The target was a putative monooxygenase.

Target sequence: MTYLLQVDFKMNGPFGDEMAEAFTDLAKSINEEDGFMWKVWTENPETNEAGGIYMFETKETAEKYLNMHSKRLSGFGVTDLNAKIFAINSKLTAINKGPIN

Starting nanobody binder, numbered sequentially along the chain: EVQLVESGGGVVQPGGSLRLSCAASGFTSIPFNMYWYRQAAGIERELIASITIVYVTNYVDSVKGRFTISRDNSENTMYLQMNSLRAEDTGLYYCTARKIKLSPEGSTSTDYWGQGTLVTVSS

Backbone model:
Amino acid sequence: MTYLLQVDFKMNGPFGDEMAEAFTDLAKSINEEDGFMWKVWTENPETNEAGGIYMFETKETAEKYLNMHSKRLSGFGVTDLNAKIFAINSKLTAINKGPIN
Amino acid sequence: EVQLVESGGGVVQPGGSLRLSCAASGFTSIPFNMYWYRQAAGIERELIASITIVYVTNYVDSVKGRFTISRDNSENTMYLQMNSLRAEDTGLYYCTARKIKLSPEGSTSTDYWGQGTLVTVSS
């Protein structure tokens, strides 16, 4: 059963193309994480928030990644991390053609 | 190869201003935090200002309100604007970049250092 990790946090920047430049190598490294399937990078410069929506093959791989990534984000100066892990309702998600595989 | 090159040091009278730059090369799109250290004669290096990849800044009390750190990720350059300089600010200023290594064993860090740029506030 696949699991979704959703993360958001406050940050002062960078956003947009500058975010992409600053975090390209981090994005590439995420492809190598155990159980990782995909990520959507999210940002809202109007509220000074960023984050991501991740899909993992198992709850255990999502938890492993979150534990490591929380420490990494703290090292970047991120506080007030909001993170939750959810199972996917496969039947409902398929009706709406969500990317579950 | 990663290199850090400081510039902008010089001689200035008390109350004057200088802007230091730290140009980083050999980095490609990697997350790193950046730091300014200074070393006065006979004293160990001290951290005076830092800026993280997400633009969180910190300063030691002796420079708060007088120094401003900033960074330009598109040019891989960090700046230190130094205003209201005092004789006590005289020293060799180093920039540092800290790369946090992403590994299965957890995070580790590698520090890169520049050669330093001399700031002299005239007596």

All structures and binding outcomes described here were computed, not measured.

## Design 1: T52I

The T52I substitution reduced predicted affinity, so the starting binder remained the parent, the best design so far. In the binder's CDR2 loop, Thr52 had rested against target Phe76 and hydrogen-bonded to its backbone. Isoleucine lacks the hydroxyl for that bond, a plausible cause, although the variant could not be placed reliably on the target.

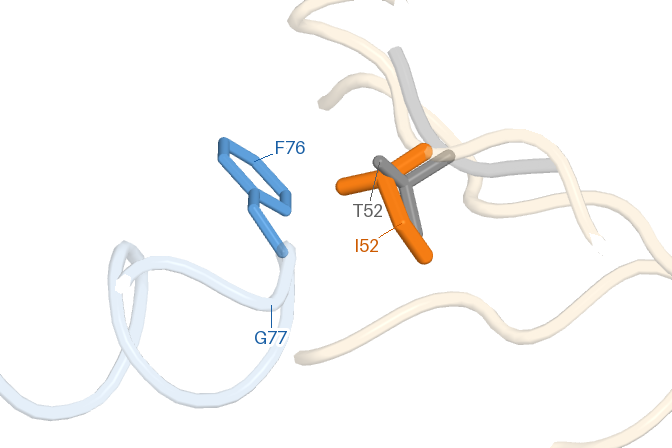
T52I is shown with the old side chain in gray, the new one in orange, and target Phe76 and Gly77 in blue. Dashes in these pictures mark polar contacts in a single prediction; the text counts only contacts that most of the models share.

## Design 2: V54Q

For the V54Q variant, modelled binding was weaker than the parent's. Val54 in CDR2 had contacted target Met11 and Phe76, hydrophobic partners that probably suited a polar amide poorly. The variant's own contacts were too uncertain to interpret.

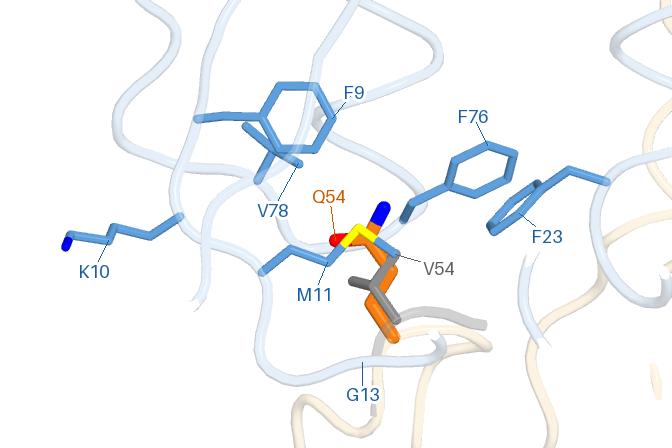
V54Q is shown with target Met11, Phe23 and Phe76.

## Design 3: L102F

In terms of predicted binding, L102F was a large improvement and became the parent. Leu102 in CDR3 had touched target Leu26 and Arg72. Phenylalanine kept both and added Phe23, Asp25 and Phe76, suggesting that its broad ring better filled the space between these helical parts of the target. Elsewhere, binder Pro104 gained contact with target Glu32, while binder Ser29 lost target Thr24 and binder Pro31 lost target Phe23 and Phe76.

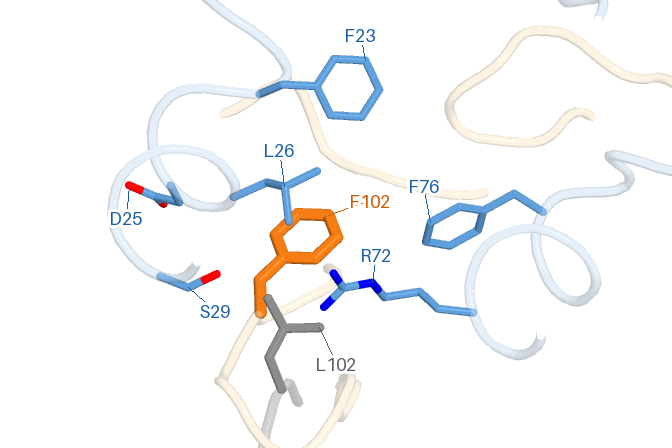
L102F is shown among target Phe23, Asp25, Leu26, Arg72 and Phe76.

## Design 4: N33F+V54I

Set against the parent, N33F+V54I was predicted to bind more tightly, and both substitutions were carried forward. In CDR1, Asn33 had only grazed target Phe76, whereas Phe33 lay against both Gly75 and Phe76. Binder Ile54 kept valine's packing with target Met11 and Phe76, though not its backbone hydrogen bond to target Asn12, and binder Pro104 reached target Glu33. Burying more nonpolar surface may have helped, but neither substitution could be credited alone.

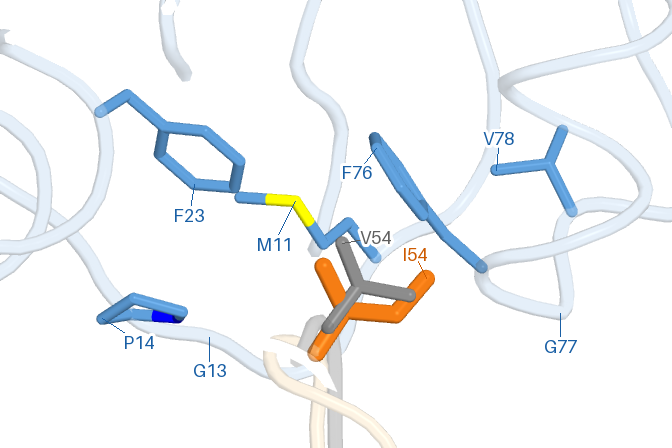
V54I is shown with target Met11, Phe23 and Phe76.

## Design 5: F32M+T52W

The computed affinity of F32M+T52W sank far below the parent's. Binder Met32 kept phenylalanine's contact with target Phe23 but lost Phe76. Binder Trp52 touched target Phe76 and Val78 but lacked threonine's hydrogen bond. Despite new contacts elsewhere, binder Phe33 lost target Gly75 and binder Ile54 lost target Phe76. Either substitution, or both, could have disturbed the fit around this aromatic ring.

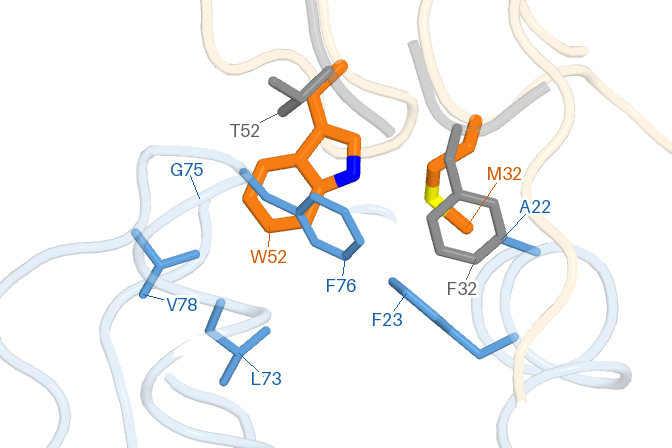
F32M+T52W is shown with target Phe23, Gly75, Phe76 and Val78.

## Design 6: I54F

The I54F substitution lowered predicted affinity. The ring retained isoleucine's contacts with target Met11 and Phe76 and added Phe9 and Phe23, while the backbone of binder Gly106 hydrogen-bonded to target Arg72. These gains did not explain the loss, though the larger side chain may have crowded the site.

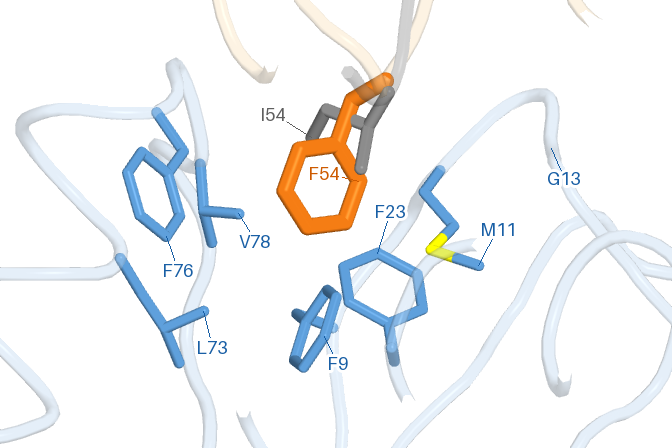
I54F is shown among target Phe9, Met11, Phe23 and Phe76.

## Design 7: S107D

For the S107D variant, modelled binding was stronger, making it the new parent. Ser107 in CDR3 had made no lasting contact with the target, whereas aspartate formed a salt bridge with target Arg72. Pairing a negative carboxylate with that positive side chain was the likely source of the gain.

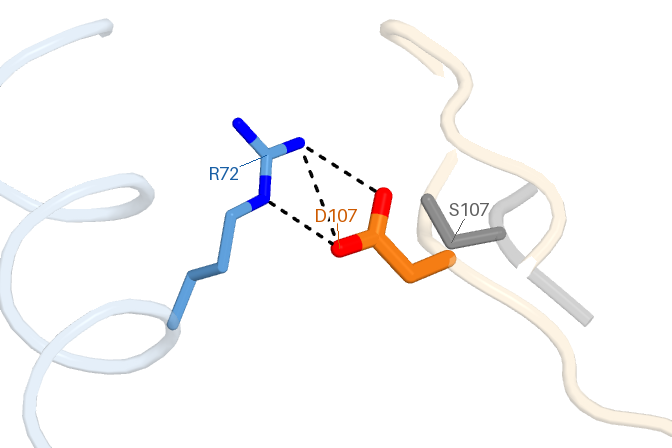
S107D is shown beside target Arg72.

## Design 8: F102Y

In terms of predicted binding, F102Y was a step backward from the parent. Tyrosine preserved the contacts with target Asp25, Leu26, Arg72 and Phe76 and also reached target Ser29, so lost packing was not evident. One possibility was that its hydroxyl gave up water without finding a hydrogen-bond partner in return.

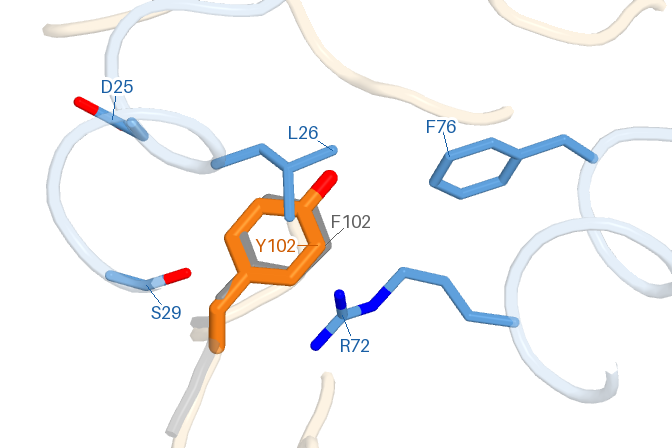
F102Y is shown among target Asp25, Leu26, Ser29, Arg72 and Phe76.

## Design 9: F32V+D107W

Compared with the parent, F32V+D107W was expected to bind more weakly. The binder's smaller Val32 still touched target Phe76 but no longer reached Phe23. Binder Trp107 traded the salt bridge for packing against target Arg72, Gly75 and Phe76. The new contacts apparently did not offset the losses, though the two substitutions' effects could not be separated.

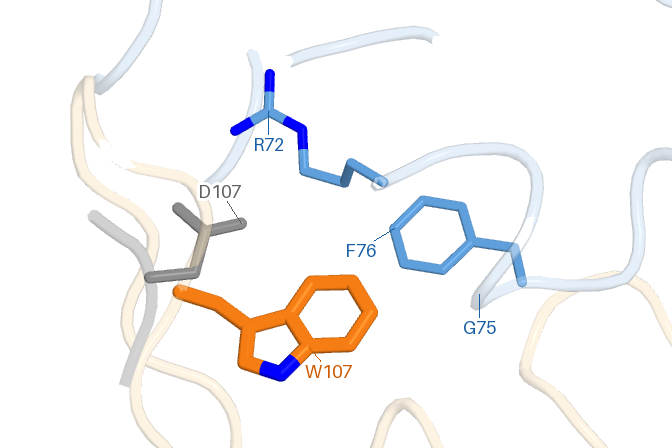
D107W is shown with target Arg72, Gly75 and Phe76.

## Design 10: D107N

The computed affinity of D107N fell below the parent's. Asparagine only brushed target Arg72, where aspartate had formed a salt bridge. Because these side chains are similar in size and shape, the comparison pointed to charge as the useful property at binder position 107.

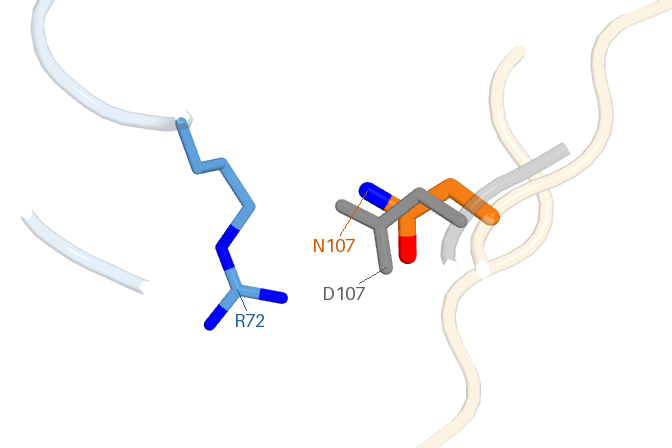
D107N is shown beside target Arg72.

## Design 11: F102Q

The F102Q substitution reduced predicted affinity. Glutamine held on to target Leu26 but lost Asp25, Arg72 and Phe76. A flexible polar chain seemed unable to span the target's helices as the flat ring had done.

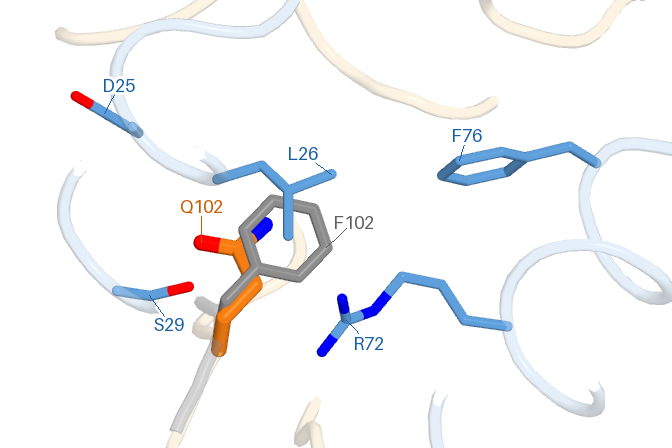
F102Q is shown among target Asp25, Leu26, Arg72 and Phe76.

## Design 12: I54Q

For the I54Q variant, modelled binding was far weaker than the parent's. Glutamine kept contact with target Met11 but lost Phe76, and a hydrogen bond gained between binder Tyr55 and target Glu18 did not compensate. As with V54Q, a polar group appeared ill suited to this hydrophobic patch.

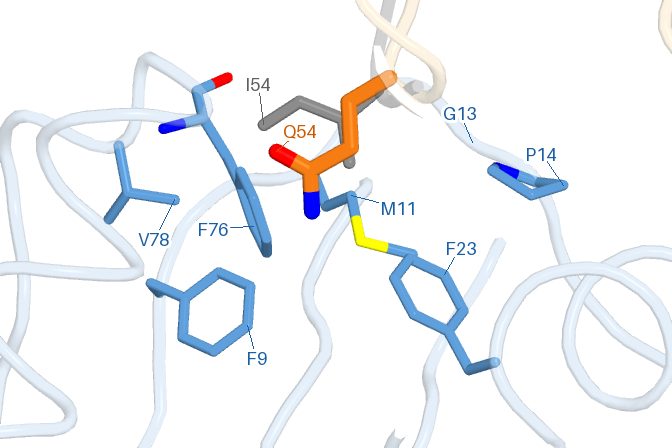
I54Q is shown with target Met11, Phe23 and Phe76.

## Design 13: F32Y

In terms of predicted binding, F32Y was neither a gain nor a loss, and the parent was kept. The ring still lay against target Phe23 and Phe76, and its hydroxyl bonded to the backbone of target Ala22. That bond may only have repaid the cost of removing water from the hydroxyl.

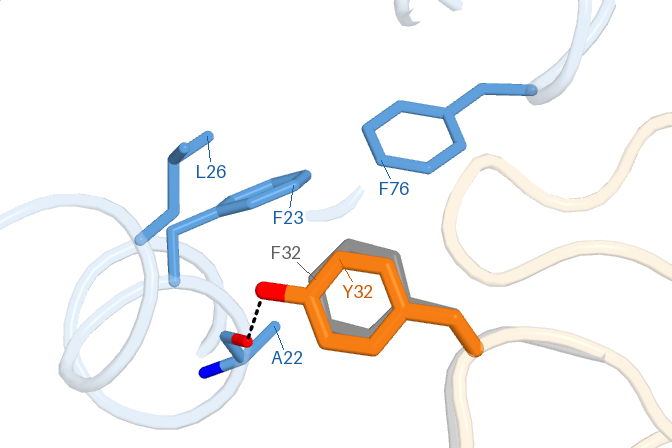
F32Y is shown with target Ala22, Phe23 and Phe76.

## Design 14: I30S

Set against the parent, I30S was predicted to bind more weakly. Ile30 in CDR1 had made only glancing contact with target Ala22, and serine was similarly marginal against target Ala22 and Asp25. Such faint contacts did not account for the result.

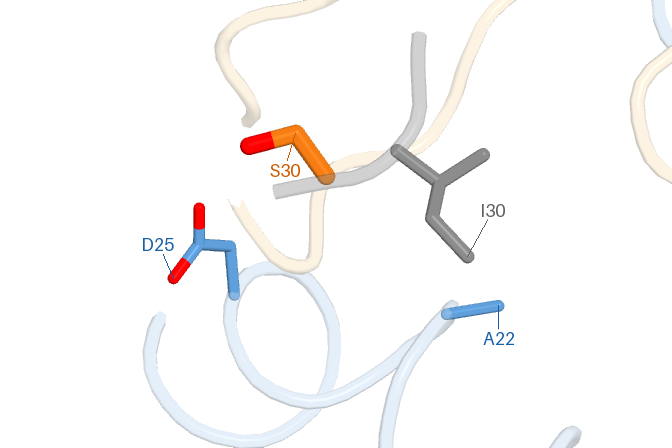
I30S is shown near target Ala22 and Asp25.

## Design 15: S29N

The computed affinity of S29N stayed about level with the parent's, and it was not carried forward. Both serine and asparagine at binder position 29 hydrogen-bonded to target Asp25, suggesting that either small polar side chain could fill the role.

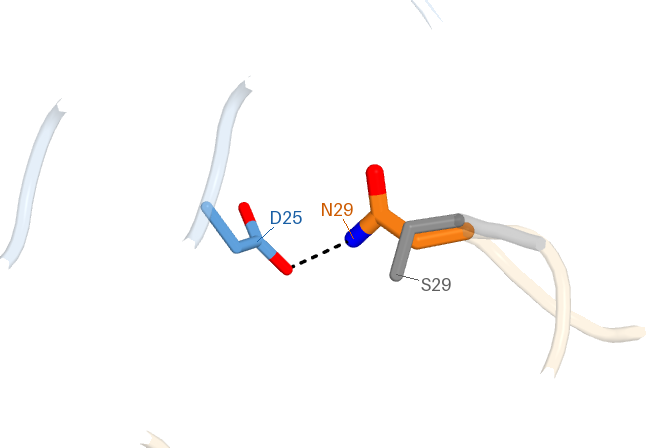
S29N is shown beside target Asp25.

## Design 16: I30V

The I30V substitution was roughly neutral for predicted affinity, leaving the parent unchanged. Valine lost isoleucine's light contact with target Ala22, while binder Ile53 gained one with target Phe76. Taken with I30S, this hinted that a branched nonpolar residue here supported the binder's own loop more than the interface.

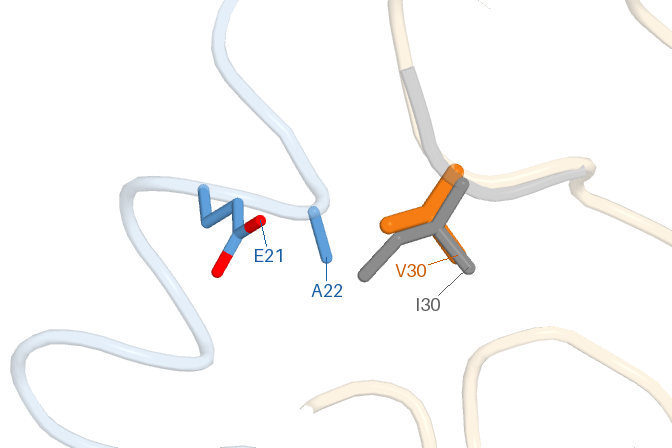
I30V is shown near target Glu21 and Ala22.

## Design 17: I54R

For the I54R variant, modelled binding was far weaker than the parent's. Arginine kept target Met11, reached Phe9 and hydrogen-bonded to the target backbone at Lys10, but both it and binder Thr52 lost their packing against target Phe76. Those losses, along with placing a charge among hydrophobic residues, probably outweighed the new bond.

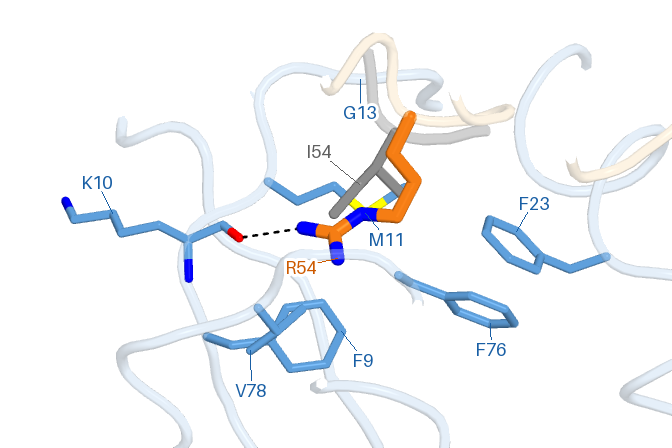
I54R is shown with target Phe9, Lys10, Met11 and Phe76.

## The final design and what the predictions favored

The best overall was design 7, which carried N33F+V54I+L102F+S107D and was predicted to bind far better than the starting nanobody, with a confidently modelled interface.

Final sequence: EVQLVESGGGVVQPGGSLRLSCAASGFTSIPFFMYWYRQAAGIERELIASITIIYVTNYVDSVKGRFTISRDNSENTMYLQMNSLRAEDTGLYYCTARKIKFSPEGDTSTDYWGQGTLVTVSS

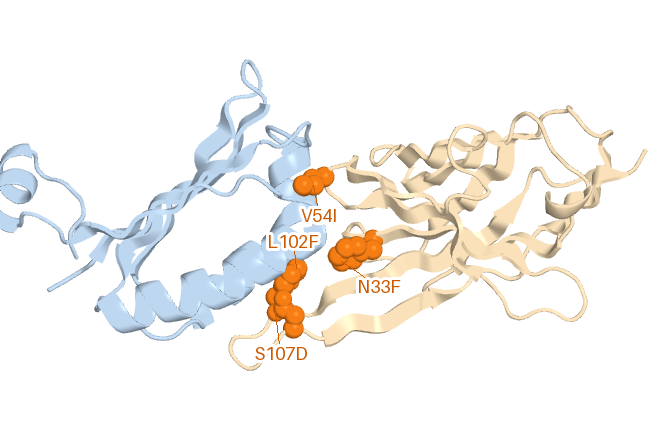
The final complex is shown with the target in pale blue, the binder in pale orange and the side chains changed from the start as orange spheres.

The predictions favored a binder that surrounded target Phe76 using positions 32, 33, 52, 54 and 102. Phenylalanine did best at 102, ahead of leucine, tyrosine and glutamine, while 32 accepted phenylalanine or tyrosine. Position 54 suited a branched aliphatic side chain, although Ile54 and Phe33 were introduced only as a pair. Threonine was preferred at 52, probably for its hydrogen bond to the target backbone.

Around this core, the models favored a negative charge at binder position 107, facing target Arg72. Binder position 29 accepted serine or asparagine, and 30 isoleucine or valine. Binder Ile53, Tyr55, Val56 and Pro104 added packing but were never varied. The changes to avoid in the binder, by these predictions, were polar, charged or aromatic residues at 54, polar groups at 102, serine at 30, and loss of the hydroxyl at 52 or the charge at 107.